# Shaping a nanobody against a RelE/StbE family toxin

The starting design is a 123-residue nanobody (VHH) that finds no reliable placement on its target, a type II toxin-antitoxin mRNA interferase toxin of the RelE/StbE family from Verrucomicrobiota. All structures and outcomes here are computed predictions, untested by experiment.

Target sequence: MIFRRAVRFKREFKALPPDIQRVARAKFALFSSNWRHPSLRYHKLEGLTWHGHQVFDLWVTEHYRVLFVIDHDVIVSFSIGPHGIVSK

Starting design: QVQLQESGGGLVQAGGSLRVSCAASGRTFSILVMAWFRQAPGKEREFLAAMNGDRPLAYGDSVRGRFTISRDYAKNSVDLQLDGLRPEDTAVYYCAAYLERSRGDEWQFKVYWGQGTQVTVSS

Computed backbone of the complex, before any changes:
């Protein structure tokens, strides 16, 4: 598998709190070695597409996620940040 | 568990604009992603836009540049601004909520759908 990061992902990563950046780096190391590792808790976001490809997510922490797509042997991570609908 | 209610549909002239809103209620703390879809008669449901928390995630290819997803904190809703409307945008617009739940030792992923709101664009 070839792992790539979109421009948007790089920008969003730099905006994360430093402690979240450290956790995200560890998760991405695991992701690169075994993207199906159970501790990543990846899920298919059925119906959601990014440039025509099915969107998946994986856990950085309970509150932070990476979004990615799979195109043949290429995995593109295109977003990282907090998740959910937050009223406050 | 989660209930979704769309609003803001209606009849509009070509070139016009509408804003559709999706309010979520119930166990909303588990919502991972909110998304908008549409379905025209005889066609498959089409992905339009998705939002994660405060951040737009993605747009469908057919609507990129014309539709804008956003969060309305006052209403606790996810809105879709529909600009530059064309007759081919006529459809029922659906909101979807993507939830992640723990059930026993398993993680379950579930999608809840709203009832839809009709958008009709006249030429």
């Amino acid at each position: 598998m070839i792992f790539r990061r979109a421009v948007r992902f790089k920008r969003e990563f730099k905006a994360l709190p430093p402690d979240i950046q450290r956790v995200a780096r560890a998760k991405f190391a695991l992701f690169s070695s075994n993207w199906r590792h159970p501790s990543l808790r990846y899920h298919k976001l059925e119906g959601l597409t990014w440039h025509g490809h099915q969107v998946f997510d994986l856990w950085v922490t309970e509150h932070y996620r990476v979004l990615f797509v799979i195109d043949h042997d290429v995995i593109v991570s295109f977003s990282i940040g907090p998740h959910g609908i937050v009223s406050k | 568990q989660v209930q979704l209610q769309e609003s803001g549909g209606g009849l509009v002239q070509a070139g016009g604009s509408l804003r559709v809103s999706c309010a979520a209620s119930g166990r909303t703390f588990s919502i991972l992603v909110m998304a908008w879809f549409r379905q025209a008669p005889g066609k498959e449901r089409e992905f339009l836009a998705a939002m994660n928390g405060d951040r737009p995630l993605a747009y469908g290819d057919s609507v990129r540049g014309r539709f804008t997803i956003s969060r309305d904190y006052a209403k606790n809703s996810v809105d879709l601004q529909l600009d530059g409307l064309r007759p081919e945008d006529t459809a029922v617009y659906y909101c979807a909520a993507y939830l992640e739940r723990s059930r026993g030792d398993e993680w379950q992923f579930k999608v809840y759908w709203g009832q839809g709101t009709q958008v009709t664009v006249s030429s």

Residues are numbered sequentially along each chain, not by an antibody scheme. Each candidate is built on the incumbent, the best design so far, and compared with it.

## 1. N52L + E100S + W107V

These substitutions fall in CDR2 (N52) and CDR3 (E100, W107), where the unsettled starting design has no contacts to assign. The candidate ranks better and becomes the incumbent.

L52 now packs against target H83, S100 hydrogen-bonds to target R65, and V107 rests on target R41 and W59. Compact side chains may let both loops settle, although no single substitution can be credited.

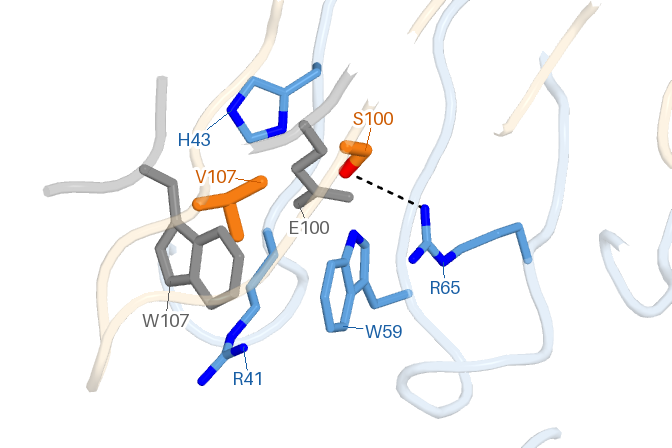
E100S and W107V near target R41, H43, W59 and R65, with old side chains gray, new ones orange and target residues blue. Each close-up shows one of several predicted models, with close polar atoms joined by dashes; the discussion ignores those that don't recur across predictions.

## 2. S30I + L32K + L57W

In CDR1, S30 has no lasting contact, while L32 lies against target L45, R65 and H83. In CDR2, L57 packs on target L67 and forms a backbone hydrogen bond to target R8. Predicted binding is greatly reduced.

The candidate has no dependable pose. A positive charge near target R65 or a bulky ring near target L67 could each be responsible.

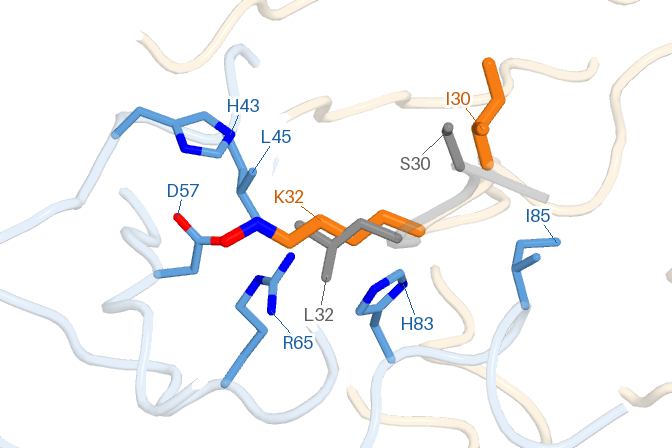
L32K and S30I with target L45, D57, R65 and H83.

## 3. F109Y

F109, in CDR3, sits against target H43 and L45. With tyrosine there, the design is a better predicted binder, and the substitution is kept.

The ring retains its packing, extends it to target D57, and gains hydrogen bonds to target D57 and W59. The added hydroxyl apparently finds polar partners at the edge of the ring's site, outweighing the loss of binder A58's packing on target W50.

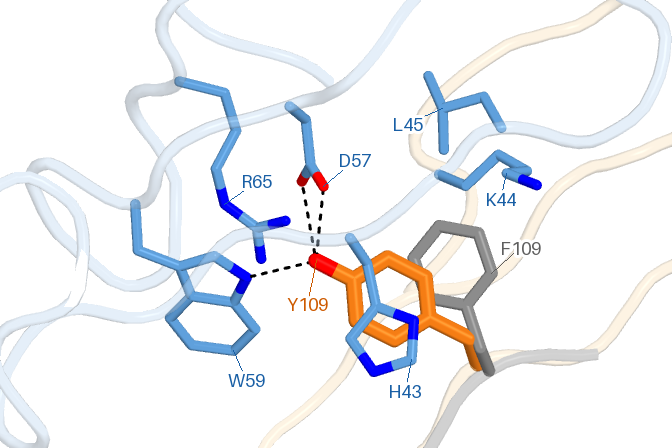
F109Y among target H43, L45, D57 and W59.

## 4. G53L + Y98S + S102L

G53 in CDR2 only grazes target P82, H83 and G84. In CDR3, Y98 covers target L45 and L48 and hydrogen-bonds to the backbone of target E46, while S102 hydrogen-bonds to target E62. The candidate scores far below the incumbent.

No convincing placement survives. Removing an aromatic ring, losing polar contacts and adding bulk at a glycine are all plausible causes that cannot be separated here.

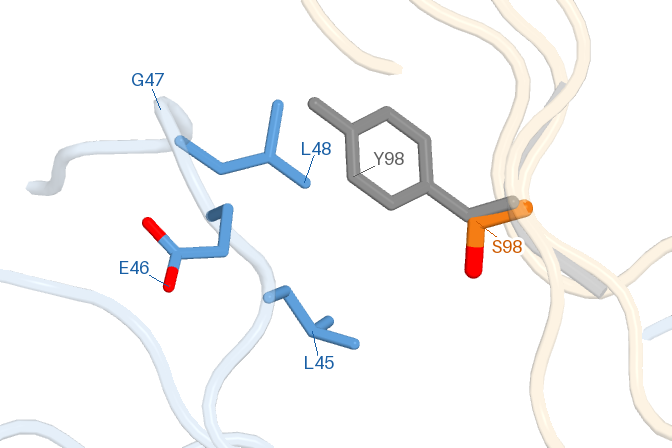
Y98S beside target L45, E46, G47 and L48, with the variant laid onto the earlier design's pose.

## 5. R55T

R55, in CDR2, forms a salt bridge with target E12 and a hydrogen bond to target S79, while lying near the like charge of target R8. The threonine candidate ranks worse.

T55 merely brushes target R8 and E12. Short and uncharged, it seems to give up more in polar contacts than it gains by easing repulsion.

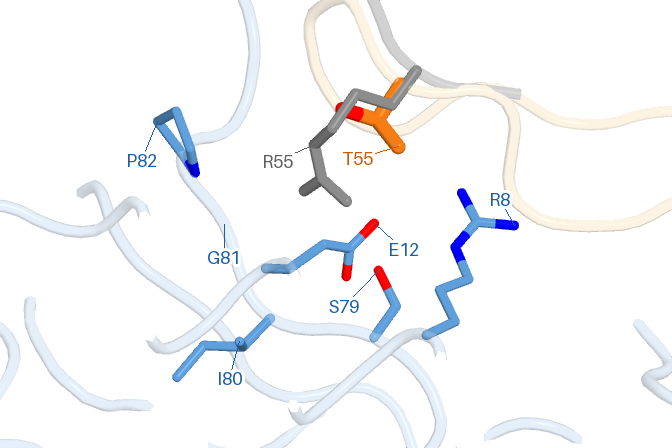
R55T near target R8, E12 and S79.

## 6. R55K + Q108T + Y109F

R55 engages target E12 and S79, Q108 in CDR3 has no consistent partner, and Y109 both packs on the target and hydrogen-bonds to its D57 and W59. Together, the substitutions reduce predicted binding.

K55 keeps the salt bridge but not the bond to S79, T108 stays uninvolved, and binder L57 gains packing on target F78. F109 lies on target H43 and L45 without hydrogen bonds. The missing hydroxyl is a likely cause, though not isolated here.

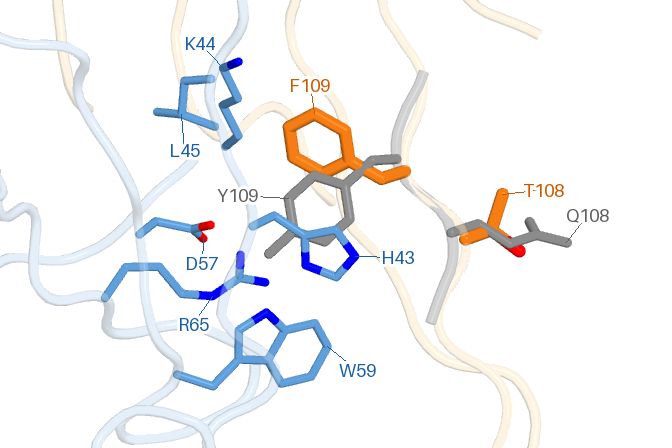
Y109F and Q108T with target H43, L45, D57 and W59.

## 7. R55K

Lysine alone now replaces the arginine that pairs with target E12 and S79. Predicted binding is essentially unchanged, and the incumbent keeps R55.

K55 preserves the salt bridge, losing both the S79 bond and the close approach to target R8. Binder L57 also reaches target F78, and binder S102 bonds to target R41. A long, positive side chain appears sufficient here, which points to the CDR3 substitutions for the previous decline.

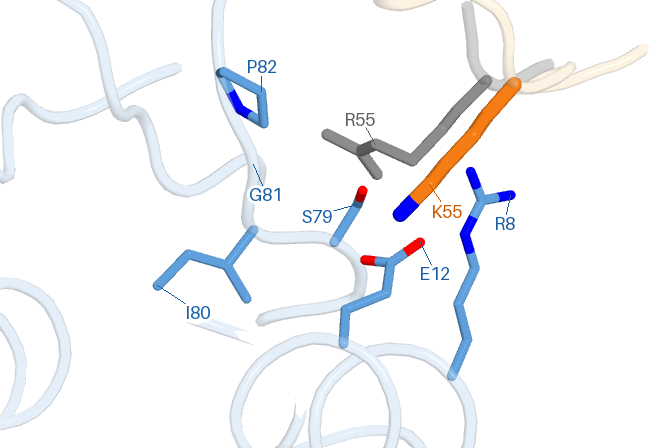
R55K near target R8, E12 and S79.

## 8. L57Y

Binder L57 rests its side chain on target L67 and bonds through its backbone to target R8. Tyrosine makes the design a far poorer predicted binder.

The nanobody no longer docks with confidence. The site probably fits leucine but lacks room for a large ring, consistent with the earlier candidate carrying tryptophan here.

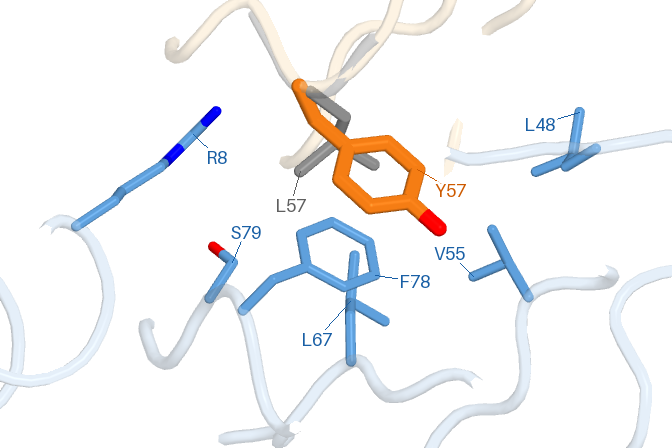
L57Y near target R8, L67 and F78, with the variant laid onto the earlier design's pose.

## 9. A58S

A58, in CDR2, makes only glancing contact with target T49 and W50. The serine candidate scores above the incumbent and replaces it.

S58 hydrogen-bonds to the backbone of T49 and packs against W50. Its hydroxyl likely secures this target loop while adding little bulk.

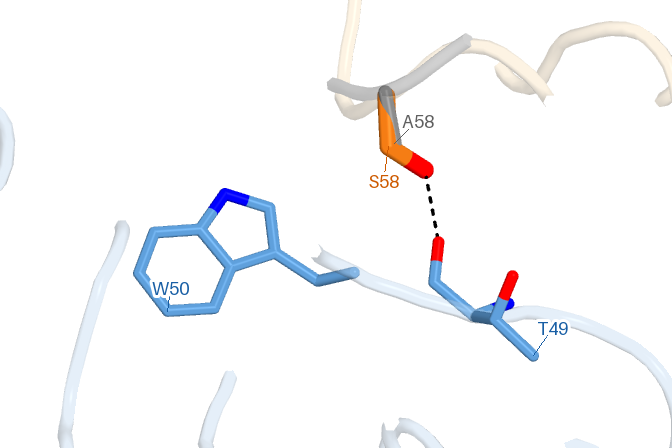
A58S beside target T49 and W50.

## 10. R55K + S58A + R103K

R55 contacts target E12, S79 and now G81, S58 holds target T49 and W50, and R103 in CDR3 has no regular contact. This combination ranks worse.

A58 still packs on W50 but cannot make the hydrogen bond. K55 this time only skims target R8, E12 and I80, and K103 remains free. Losing the serine hydroxyl fits the decline, although the missing salt bridge may contribute.

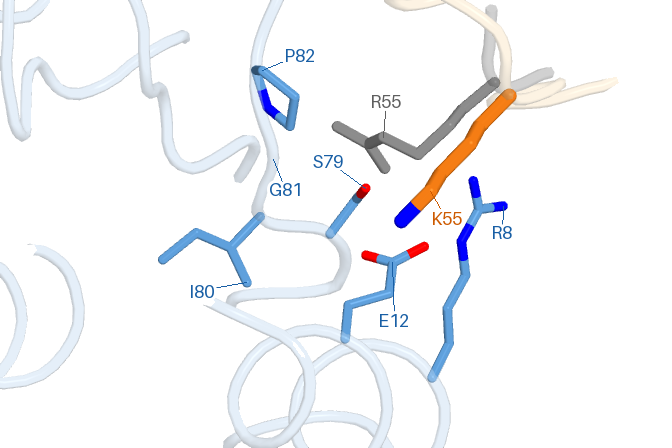
R55K with target R8, E12, I80 and G81.

## 11. Y109F

In the incumbent, Y109 packs on target H43 and hydrogen-bonds to target D57 and W59. Predicted binding is reduced when phenylalanine takes its place.

F109 packs on target H43 and L45 but makes neither bond. Since only the hydroxyl differs, this strengthens the inference that the site rewards a ring with a polar tip.

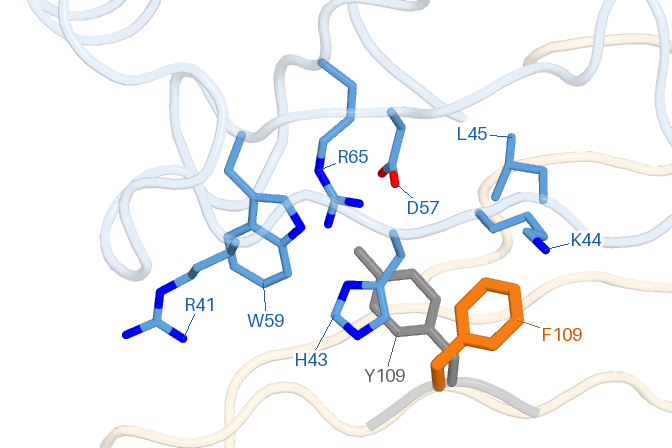
Y109F among target H43, L45, D57 and W59.

## 12. S58L

S58 bonds to the backbone of target T49 and leans on target W50. The leucine version scores below the incumbent.

L58 packs against target W50 and F78, without the hydrogen bond. As serine outranks both alanine and leucine, that bond seems worth more than extra nonpolar contact.

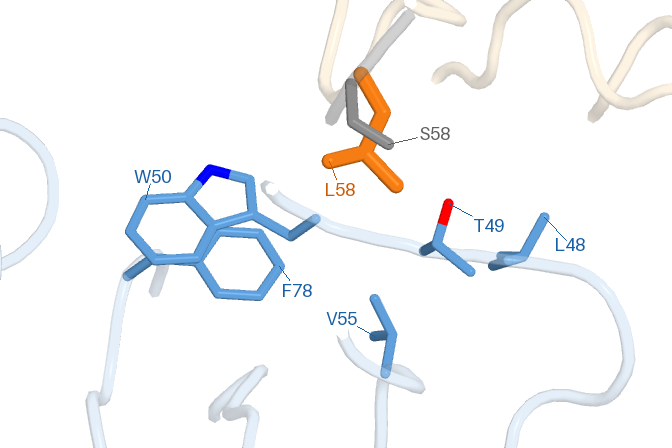
S58L near target T49, W50 and F78.

## 13. L32R

Binder L32 nestles among target L45, D57, R65 and H83. Arginine gives a poorer predicted binder.

R32 forms a salt bridge with target D57 and still touches H83, but approaches the positive R65. Binder I31, V33 and S100 lose contacts with target H83, L48 and R65, respectively. Repulsion and disturbed packing probably outweigh the new salt bridge, in keeping with the earlier candidate containing L32K.

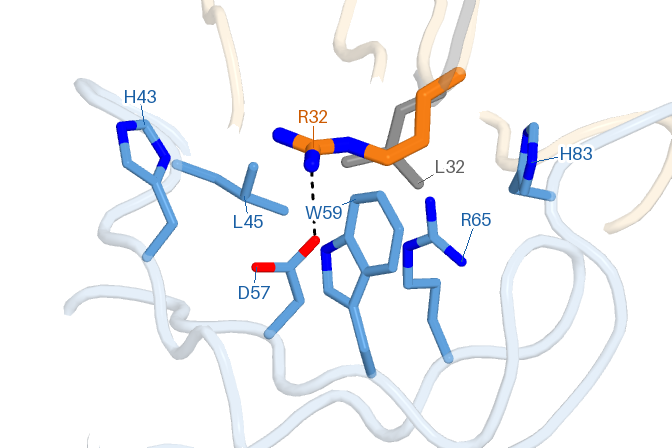
L32R among target L45, D57, R65 and H83.

## 14. F29S + M34T + R103K

F29 and M34 in CDR1 and R103 in CDR3 all lack persistent contact with the target. The candidate ranks far better, and all three substitutions are carried forward.

S29 just grazes target H83, T34 and K103 stay out of contact, and binder S102 gains a backbone hydrogen bond to target E62. These modest differences do not explain so large a gain. Altered loop shape is possible, but no substitution is isolated.

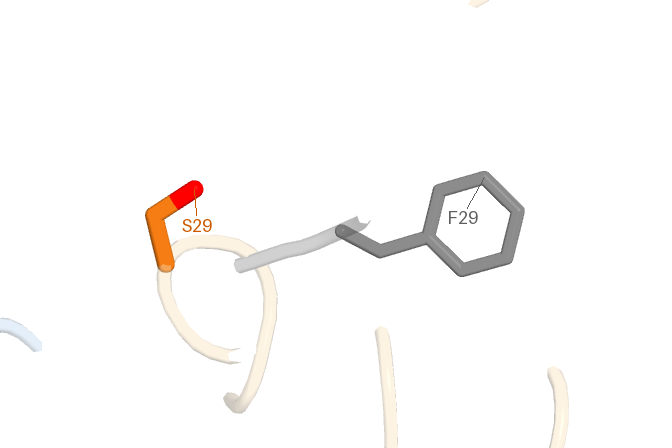
F29S, with the old binder laid onto the new pose and no target residue close enough to be drawn.

## 15. L52K

L52, in CDR2, packs against target L67 and H83. With lysine, predicted binding is sharply reduced.

K52 still touches L67 and hydrogen-bonds to target S79, but leaves H83. Binder I31 trades its backbone bond to target H83 for one to G84, binder L32 and F37 lose packing on target L45 and L48, and binder R55 nears the like charge of target R11. A charge in this largely nonpolar site seems to unsettle the wider interface.

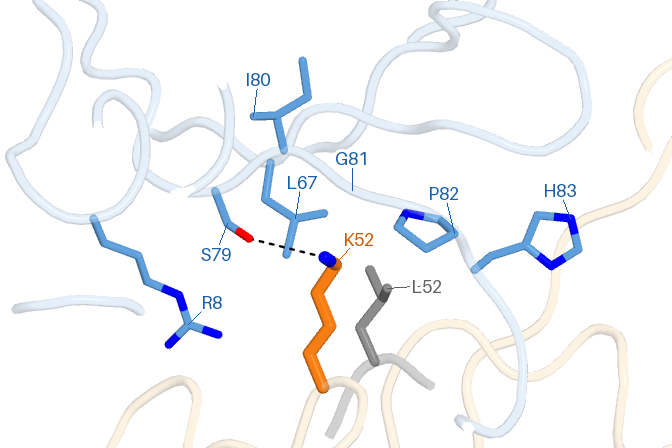
L52K near target L67, S79 and H83.

## 16. S100D

S100, in CDR3, hydrogen-bonds to target R65 through both backbone and side chain. The aspartate candidate ranks far worse.

The pose shifts, and D100 forms a salt bridge with target R25 instead of pairing with R65. Binder I31 loses its bond to target H83, and binder L32 its packing on target L45 and D57. The original site apparently suits a small neutral side chain despite the neighboring positive charge.

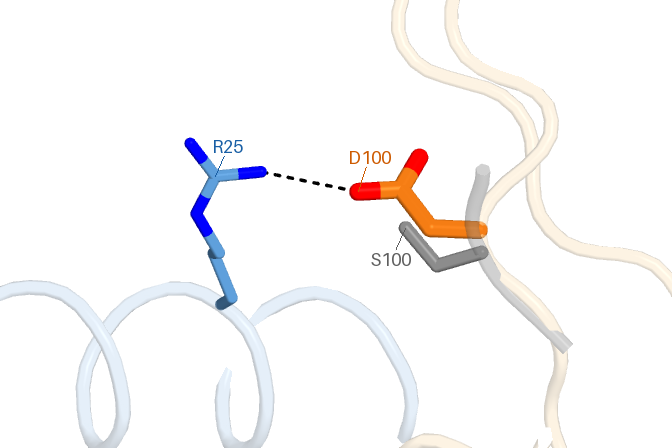
S100D with target R25, with the old binder laid onto the new pose.

## What the target wants from a binder

The best design is candidate 14, carrying F29S + M34T + N52L + A58S + E100S + R103K + W107V + F109Y. It ranks far above the start and has a confidently predicted interface.

Final design: QVQLQESGGGLVQAGGSLRVSCAASGRTSSILVTAWFRQAPGKEREFLAAMLGDRPLSYGDSVRGRFTISRDYAKNSVDLQLDGLRPEDTAVYYCAAYLSRSKGDEVQYKVYWGQGTQVTVSS

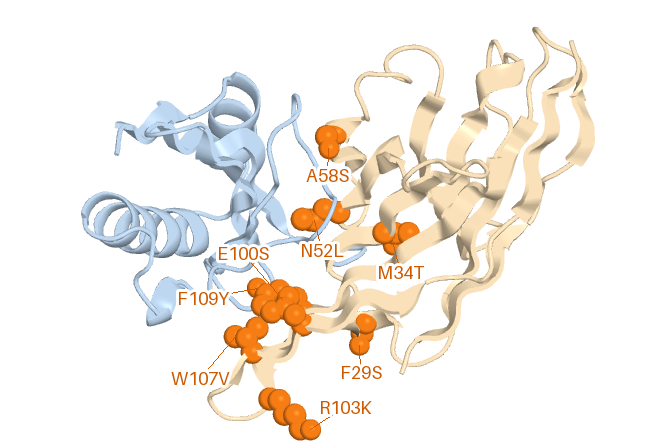
The final complex, with the target pale blue, the binder pale orange and side chains differing from the start as orange spheres.

The predictions favor leucine at binder positions 32, 52 and 57, against target L45, H83 and L67. Binder V33, F37, F47, A50 and Y98 surround target L48, V107 covers target R41 and W59, and framework R71 and Y73 meet target I85, although none of these is varied alone.

Around this packing, the predictions favor well-placed hydroxyls: serine at binder position 58 for the target T49 backbone, serine at 100 for target R65, and tyrosine at 109 for target W59. Binder position 55 suits a long, positive side chain reaching target E12, with arginine holding that contact more consistently than lysine.

On the binder, the predictions disfavor positive charge at 32 or 52, aspartate at 100, large rings at 57, a short neutral residue at 55, and removal of the hydroxyl at 58 or 109. A new salt bridge need not help when existing contacts are lost, and residues with no direct contact may still matter.